Tuning a nanobody against an archaeal thioredoxin family protein

The target, a thioredoxin family protein from Candidatus Lokiarchaeota archaeon (possibly one domain of it): MVLILIKDDPENICAKCCKTIQVIDRMMEEIAEFKDKVEIIYKDTSSKENNGKYRNLERPVVIINDGVFSEGHVPIIKKLSRELFTILKKS

The starting binder, a 126-residue nanobody: QVQLQESGGGLVQAGGSLRLSCAASGNIGIIILMGWYRQAPGKERELVASITFTGRTYYADSVKGRFTISRDNAKNTVYLQMNSLKPEDTAVYYCAAALEGSTLRRYLSEDEYNYWGQGTQVTVSS

In silico complex, binder last:
């Protein structure tokens, strides 16, 4: 499971969060191996995850299972997809 | 909190067109999924159409080819263009929004939406 912690409000829309949604959506379209094996969940600023143990990280935060993959930038899809493939091989 | 306001409903003759709008306001950010539901008298509320933040759409079979959903992410507004209206399209139309979830899922169970509008009446006369 991949959790994406986003931050946004009407006065300060997180451009990196919006771009992250777009590039991950495209990654999931292009890599058929992920379709039924990788779950992508976005959590907003009111979520328990955003206000809990990850609250001090810079958004967007990409979390793979229980590990932080990246924070504070649009994830590099080549690195993200490689990490996801590694995890899928172990299962 | 987020408030959803529907507009554009009314009375129209069969074969006509209406365009519904739903504007999200309040302390909102990114809305992952927006959708339209409808409820006719004596019937269960049903999903009509939905659209994700990235533009993926779903249509109920009964409206496919006649209705078009679209959204303007900058305005947090969703639209439903309803063409070739039939009397069976008569219902109260509700807008719904989810702030969390997946852009790969094109619709949710009703209890998974965070916010609902108050509804707008669409009446199609024969």
């Amino acid at each position: 499971m991949v959790l994406i912690l986003i931050k946004d409000d009407p006065e300060n829309i997180c451009a990196k969060c919006c771009k992250t949604i777009q590039v991950i959506d495209r990654m999931m379209e292009e890599i058929a191996e992920f379709k039924d094996k990788v779950e992508i969940i976005y959590k907003d600023t009111s979520s328990k995850e955003n206000n809990g143990k990850y609250r001090n990280l810079e958004r967007p935060v990409v979390i793979i299972n229980d590990g932080v993959f990246s924070e504070g930038h649009v994830p590099i899809i080549k690195k993200l997809s490689r990490e996801l493939f590694t995890i899928l091989k172990k299962s | 909190q987020v408030q959803l306001q529907e507009s554009g409903g009314g009375l129209v003759q069969a074969g006509g067109s209406l365009r519904l709008s739903c504007a999200a306001s309040g302390n909102i950010g990114i809305i992952i999924l927006m959708g339209w539901y409808r409820q006719a008298p004596g019937k269960e509320r049903e999903l009509v159409a939905s659209i994700t933040f990235t533009g993926r759409t779903y249509y109920a079979d009964s409206v496919k080819g006649r209705f078009t959903i679209s959204r303007d992410n900058a305005k947090n507004t969703v639209y439903l263009q309803m063409n070739s209206l039939k009397p069976e399209d008569t219902a109260v139309y509700y807008c719904a929004a989810a702030l969390e979830g997946s852009t790969l899922r094109r619709y949710l169970s009703e209890d998974e939406y965070n916010y609902w509008g108050q509804g707008t009446q669409v009446t199609v006369s024969s």

The site spans a target helix bearing C17, C18, I21 and D25, a strand from V38 to K43, and nearby loops around D8 and D44. Numbering is sequential along each chain, with no antibody scheme. All structures and effects on binding here come from computer prediction, not experiment. Each mutant is built from and compared with the current lead, initially the starting binder.

Q: What does G29L/I32R/F53L do? In the binder's CDR1, G29 grazes target D8 and I32 rests on Y42, while CDR2's F53 lies against C18 and I21.

A: Predicted affinity falls sharply, and the model cannot place the mutant with confidence. A charge beside Y42 or a smaller side chain on the helix could be responsible, but the substitutions cannot be separated.

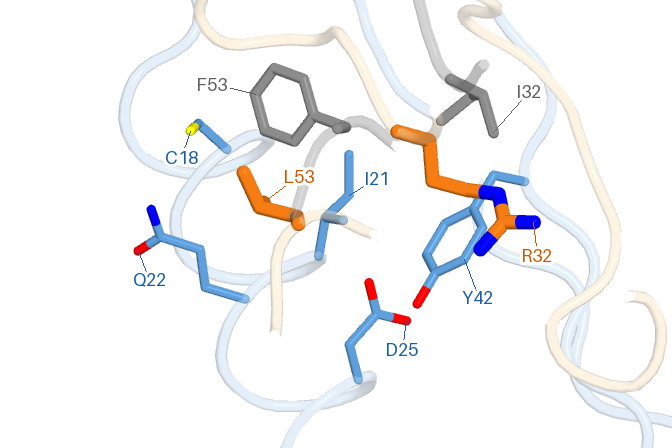
I32R and F53L near target C18, I21, D25 and Y42, with old side chains gray, new ones orange and target residues blue. Dashes in these pictures mark polar contacts in a single prediction; the discussion ignores those that don't recur across predictions.

Q: How about N27W/T54Y/G101Y? Binder N27 brushes target P10, T54 touches I21 and hydrogen-bonds to D25, and CDR3's G101 pairs backbone to backbone with Y42.

A: This mutant is predicted to bind worse, and its position is uncertain. Large aromatics replace small residues, so crowding is a plausible cause.

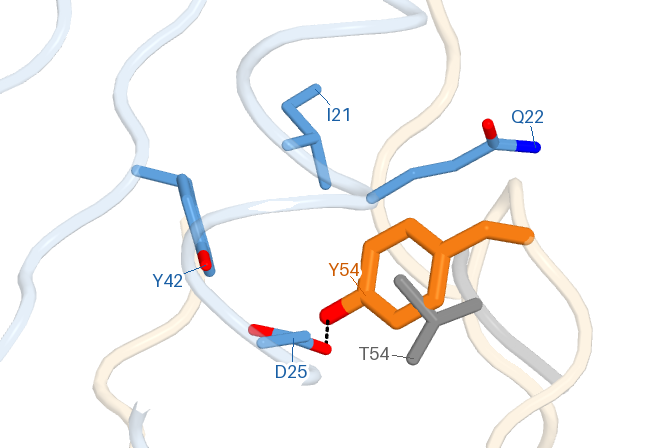
T54Y beside target I21, Q22, D25 and Y42.

Q: What happens with I32H alone, at the binder residue resting on target Y42?

A: Predicted binding is reduced, with no reliable pose. The tyrosine ring probably suits a greasy, branched neighbor better than a polar imidazole.

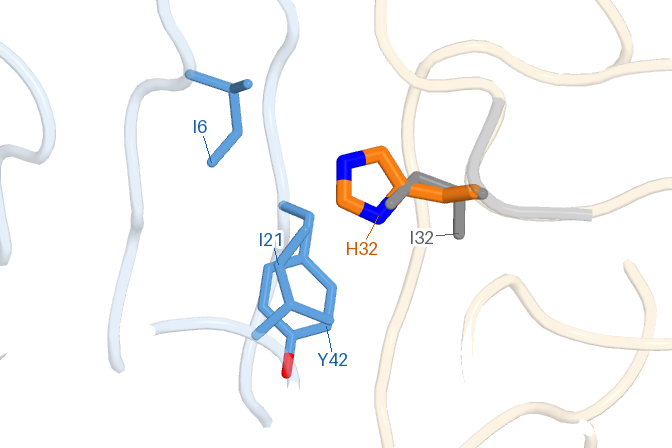
I32H among target I6, I21 and Y42.

Q: What about E100R/S102F/L104W in CDR3? Binder E100 forms a salt bridge with target K43 and hydrogen-bonds to the backbone of D44, despite their like charges. S102 bonds to the I40 backbone, and L104 touches M28.

A: The mutant is inferior by the score and has no dependable placement. Arginine would face the positive K43, and phenylalanine lacks serine's hydroxyl; either might hurt.

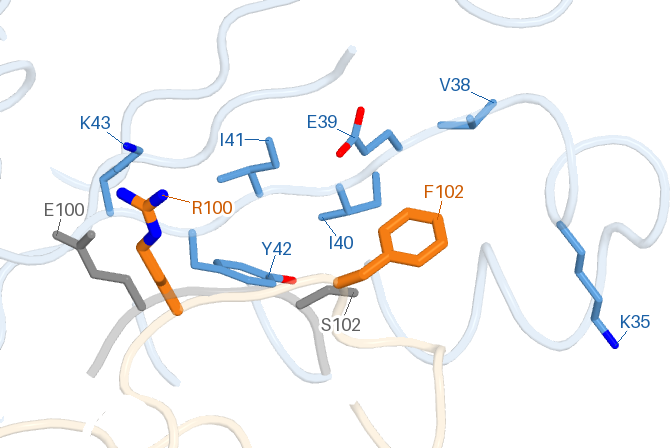
E100R and S102F along target V38 to K43.

Q: How does I32M/T54G/G101S fare? These binder positions meet target Y42, the I21/D25 patch and the Y42 backbone, respectively.

A: Predicted affinity drops steeply, and no convincing complex emerges. Glycine at 54 cannot offer D25 a side-chain hydrogen bond, though the other substitutions may share the blame.

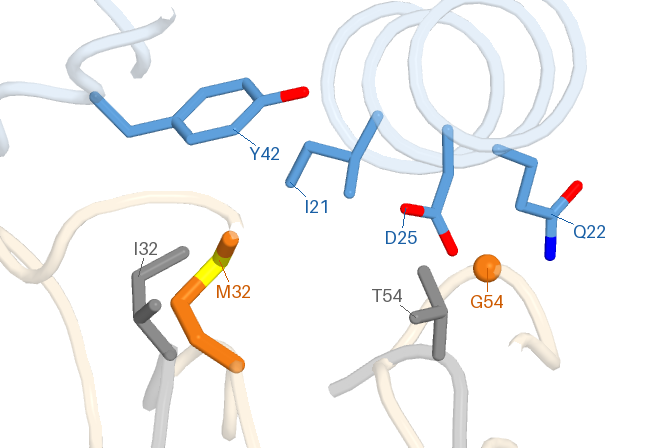
T54G and I32M near target I21, D25 and Y42.

Q: And I28M/E100Y/T103A? Binder I28 only skims target P10, E100 pairs with K43, and T103 hydrogen-bonds to D25.

A: The combination is expected to reduce affinity, and the pose is unresolved. Losing the charge at 100 or the hydroxyl at 103 could explain it.

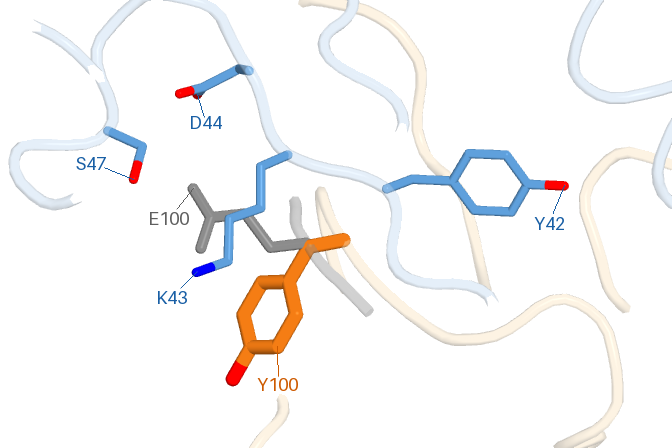
E100Y beside target Y42, K43, D44 and S47.

Q: What does R56F do by itself? This CDR2 arginine forms salt bridges with target D25 and E29.

A: It is predicted to bind much worse, with no trustworthy pose. Phenylalanine cannot pair with carboxylates, so the starting arrangement likely depends on the arginine's charge.

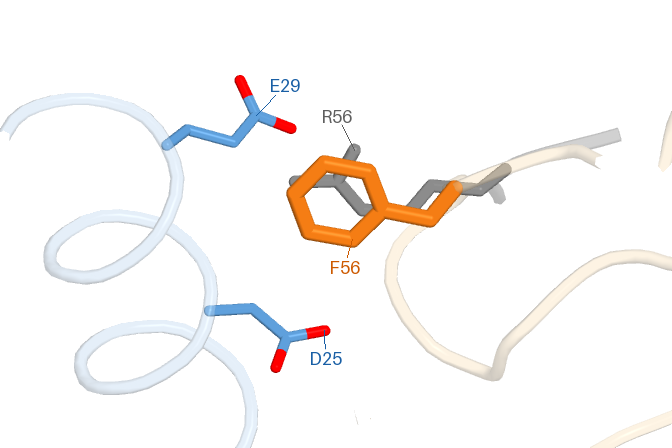
R56F facing target D25 and E29.

Q: What comes of G29Y/I30V/T103K? Binder G29 lies at the edge of target D8, I30 nestles among I6, D8, C17, C18 and I21, and T103 bonds to D25.

A: Predicted binding is greatly reduced, and the placement is doubtful. Lysine might seem a match for D25, but any benefit fails to show in this combination.

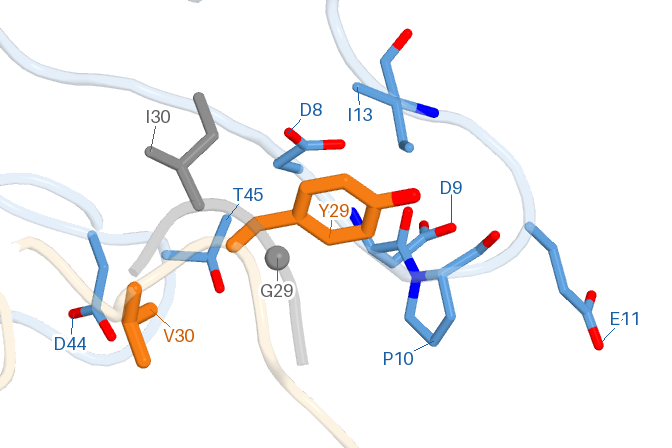
I30V and G29Y laid onto the earlier pose, near target D8 to E11, I13 and D44.

Q: What about G29L/I30A/L104S? Again binder G29 grazes target D8 and I30 sits against I6, D8 and the helix, while L104 touches M28.

A: Predicted binding is improved, and this becomes the current lead. The pose shifts. L29 reaches C18, A30 touches P10 and I13 and bonds through its backbone to K7, and S104 has no consistent partner. Binder Q1 gains a backbone hydrogen bond to E11, while V2 and N27 engage P10. In exchange, F53 leaves C18, T54 leaves I21, and the E100 salt bridge to K43 goes.

The gain may come from closer engagement with the target's K7 to E11 loop. G29L also appeared in the first mutant, so its companions evidently matter.

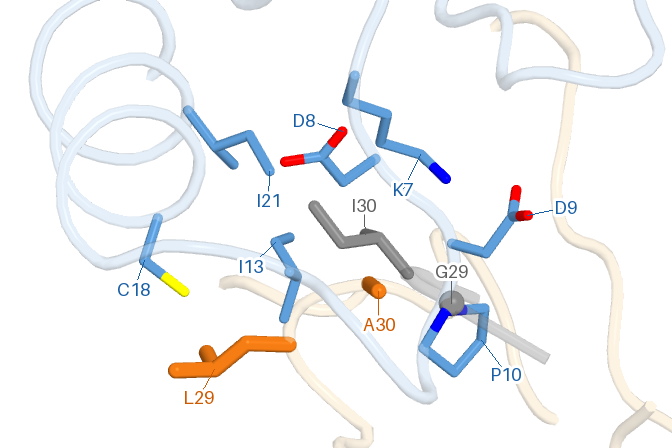
I30A and G29L near target K7 to P10, I13, C18 and I21.

Q: How does N27W/A30W/T54K compare? Binder N27 now pairs with the target's P10 backbone and touches I13, A30 holds K7, P10 and I13, and T54 bonds to D25.

A: The mutant is far inferior by the score and cannot be confidently positioned. The tryptophans may be too bulky for this closely held loop.

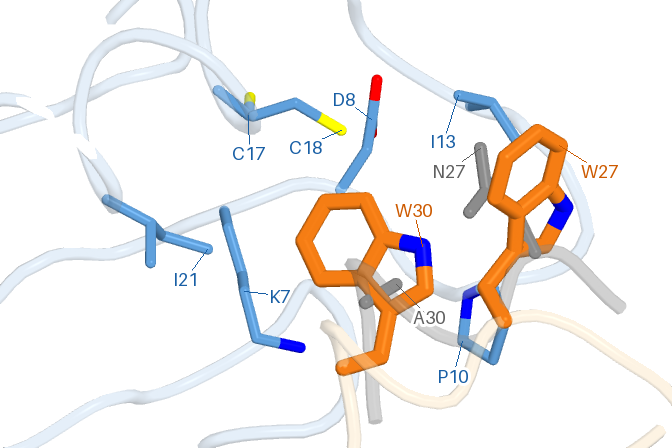
A30W and N27W near target K7, P10, I13, C18 and I21.

Q: What does L29T/L99H/G101F do? Binder L29 touches target C18, L99 lies against P10 and D44 with a backbone bond to K7, and G101 pairs with Y42.

A: Predicted affinity falls a long way, leaving no clear binding mode. Both leucines become more polar, and phenylalanine may obstruct the strand pairing.

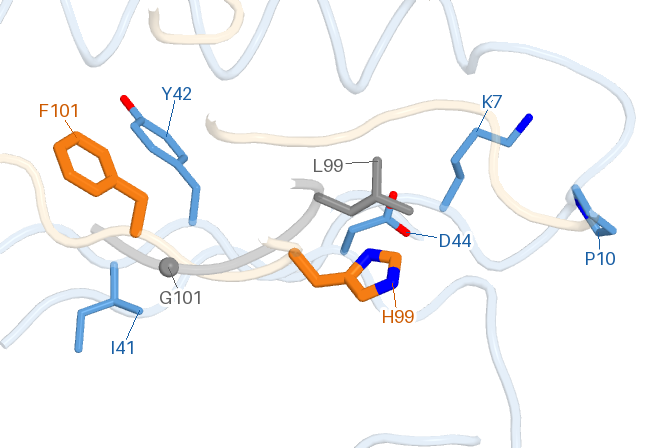
L99H and G101F near target K7, P10, I41, Y42 and D44.

Q: What about A30L/T54N/R105K? Binder A30 contacts target K7, P10 and I13, T54 bonds to D25, and CDR3's R105 has no lasting contact.

A: This is expected to enhance affinity, and the substitutions carry forward into the current lead. L30 keeps K7 and P10 and reaches C17 and C18 in place of I13. N54 preserves the D25 bond, and K105 stays uninvolved. Binder I32, F53 and S102 gain packing on K7, D25 and E39, respectively, while N27 loses I13. Leucine bridging loop and helix is an appealing explanation, although it is not tested alone.

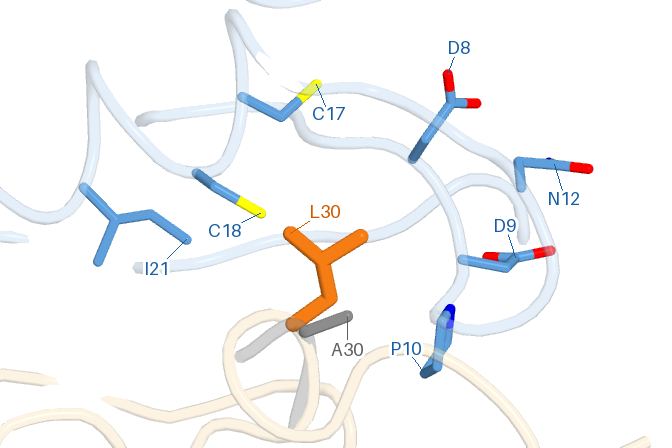
A30L among target D8 to P10, N12, C17, C18 and I21.

Q: How does L30M/I31T/G101R fare? Binder L30 spans target K7, P10, C17 and C18, I31 touches P10, and G101 pairs with Y42.

A: It is predicted to bind far worse, without a credible pose. Threonine offers P10 less nonpolar surface, and arginine may crowd the strand.

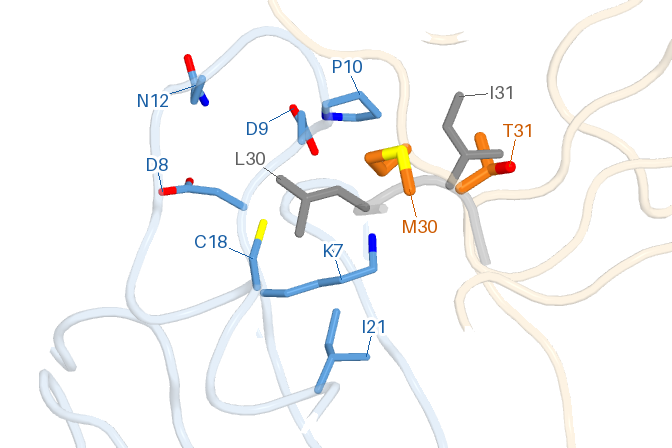
L30M and I31T laid onto the earlier pose, near target K7 to P10, C18 and I21.

Q: What does S102D do alone? The binder's serine hydrogen-bonds to target E39 and sits against E39 and I41.

A: Predicted binding is strongly reduced, and the complex is uncertain. Aspartate replaces a hydrogen-bond donor with a negative charge that probably repels E39.

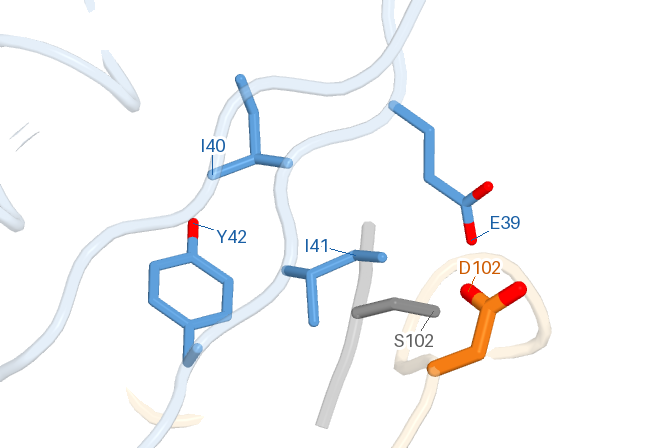
S102D laid onto the earlier pose, beside target E39 to Y42.

Q: And N27Y/F53Y/N54R? Binder N27 pairs with the target's P10 backbone, F53 covers I21, D25 and Y42, and N54 bonds to D25.

A: Predicted affinity falls heavily. In a shifted pose, Y27 lies along D8 to P10, Y53 keeps only D25, and R54 forms a salt bridge with D25. Binder L29 gains I6 and I21, and L30 gains I21 but loses C17, C18 and its K7 bond. The new contacts apparently cannot repay those losses.

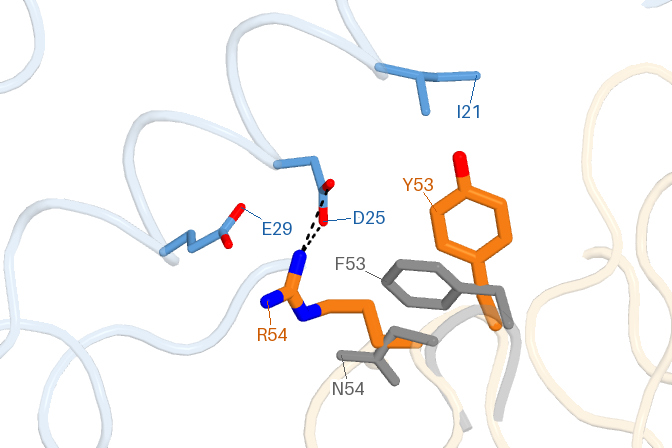
N54R and F53Y near target I21, D25 and E29, with the old binder laid onto the new pose.

Q: What does T103S do? Binder T103 now hydrogen-bonds to the target's I40 backbone, including a backbone-to-backbone bond, and touches I40 and Y42.

A: Predicted affinity rises, and the substitution is kept. S103 retains the bonding and packing with I40 but loses Y42, and S102 loses I41. The contacts do not explain the gain; perhaps dropping a methyl lets the loop settle more comfortably.

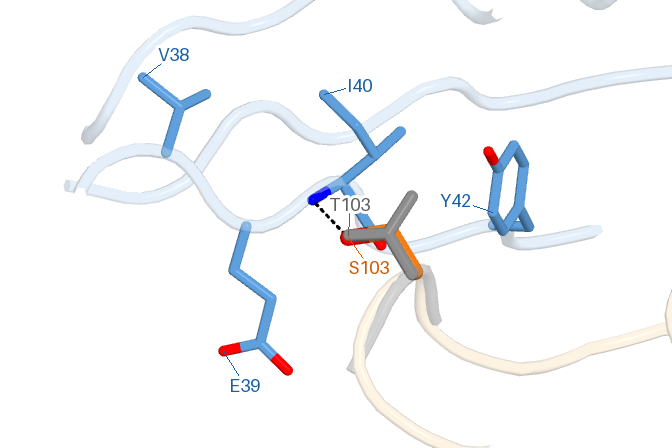
T103S beside target V38, E39, I40 and Y42.

That mutant is the best overall. It carries G29L/I30L/T54N/T103S/L104S/R105K, has a confidently modelled interface, and is predicted to bind far better than the start.

Its sequence: QVQLQESGGGLVQAGGSLRLSCAASGNILLIILMGWYRQAPGKERELVASITFNGRTYYADSVKGRFTISRDNAKNTVYLQMNSLKPEDTAVYYCAAALEGSSSKRYLSEDEYNYWGQGTQVTVSS

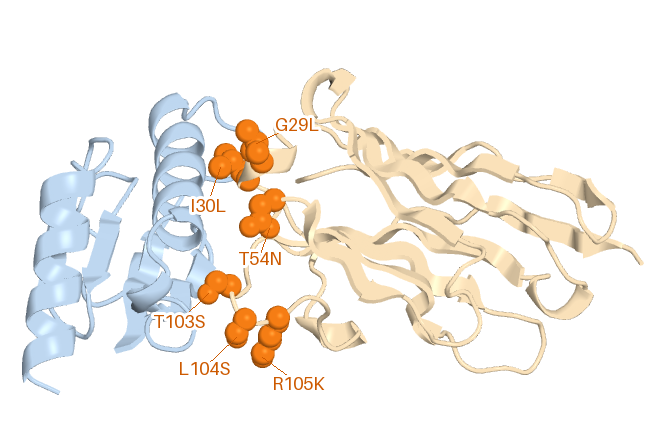
The final complex, with the target pale blue, the binder pale orange and side chains that differ from the start as orange spheres.

The predictions favor a binder that holds the target's loop, helix and strand together. Around target K7 to E11, that means backbone bonds from binder Q1, N27, L30 and L99, with aliphatic V2, L30, I31 and L99 against P10. Leucine at 30 also reaches C17 and C18, while nonpolar I32 and F53 cover Y42, with F53 extending to I21. Target D25 is served by a compact hydrogen-bonding residue, asparagine or threonine, at 54.

Along the strand, the predictions favor glycine at 101 for pairing with Y42 and serines at 102 to 104 for bonding with E39 and I40. E100 pairs with K43 again in the final model. Keep R56 too, since replacing it is costly in the starting pose, although it has no steady contact in the final one.

The clearest things to avoid are histidine at 32, phenylalanine at 56 and aspartate at 102, each predicted to hurt on its own. Aromatics at 27, long or bulky residues at 54 and every replacement of G101 appear only in combinations that score worse, so those warnings are less certain.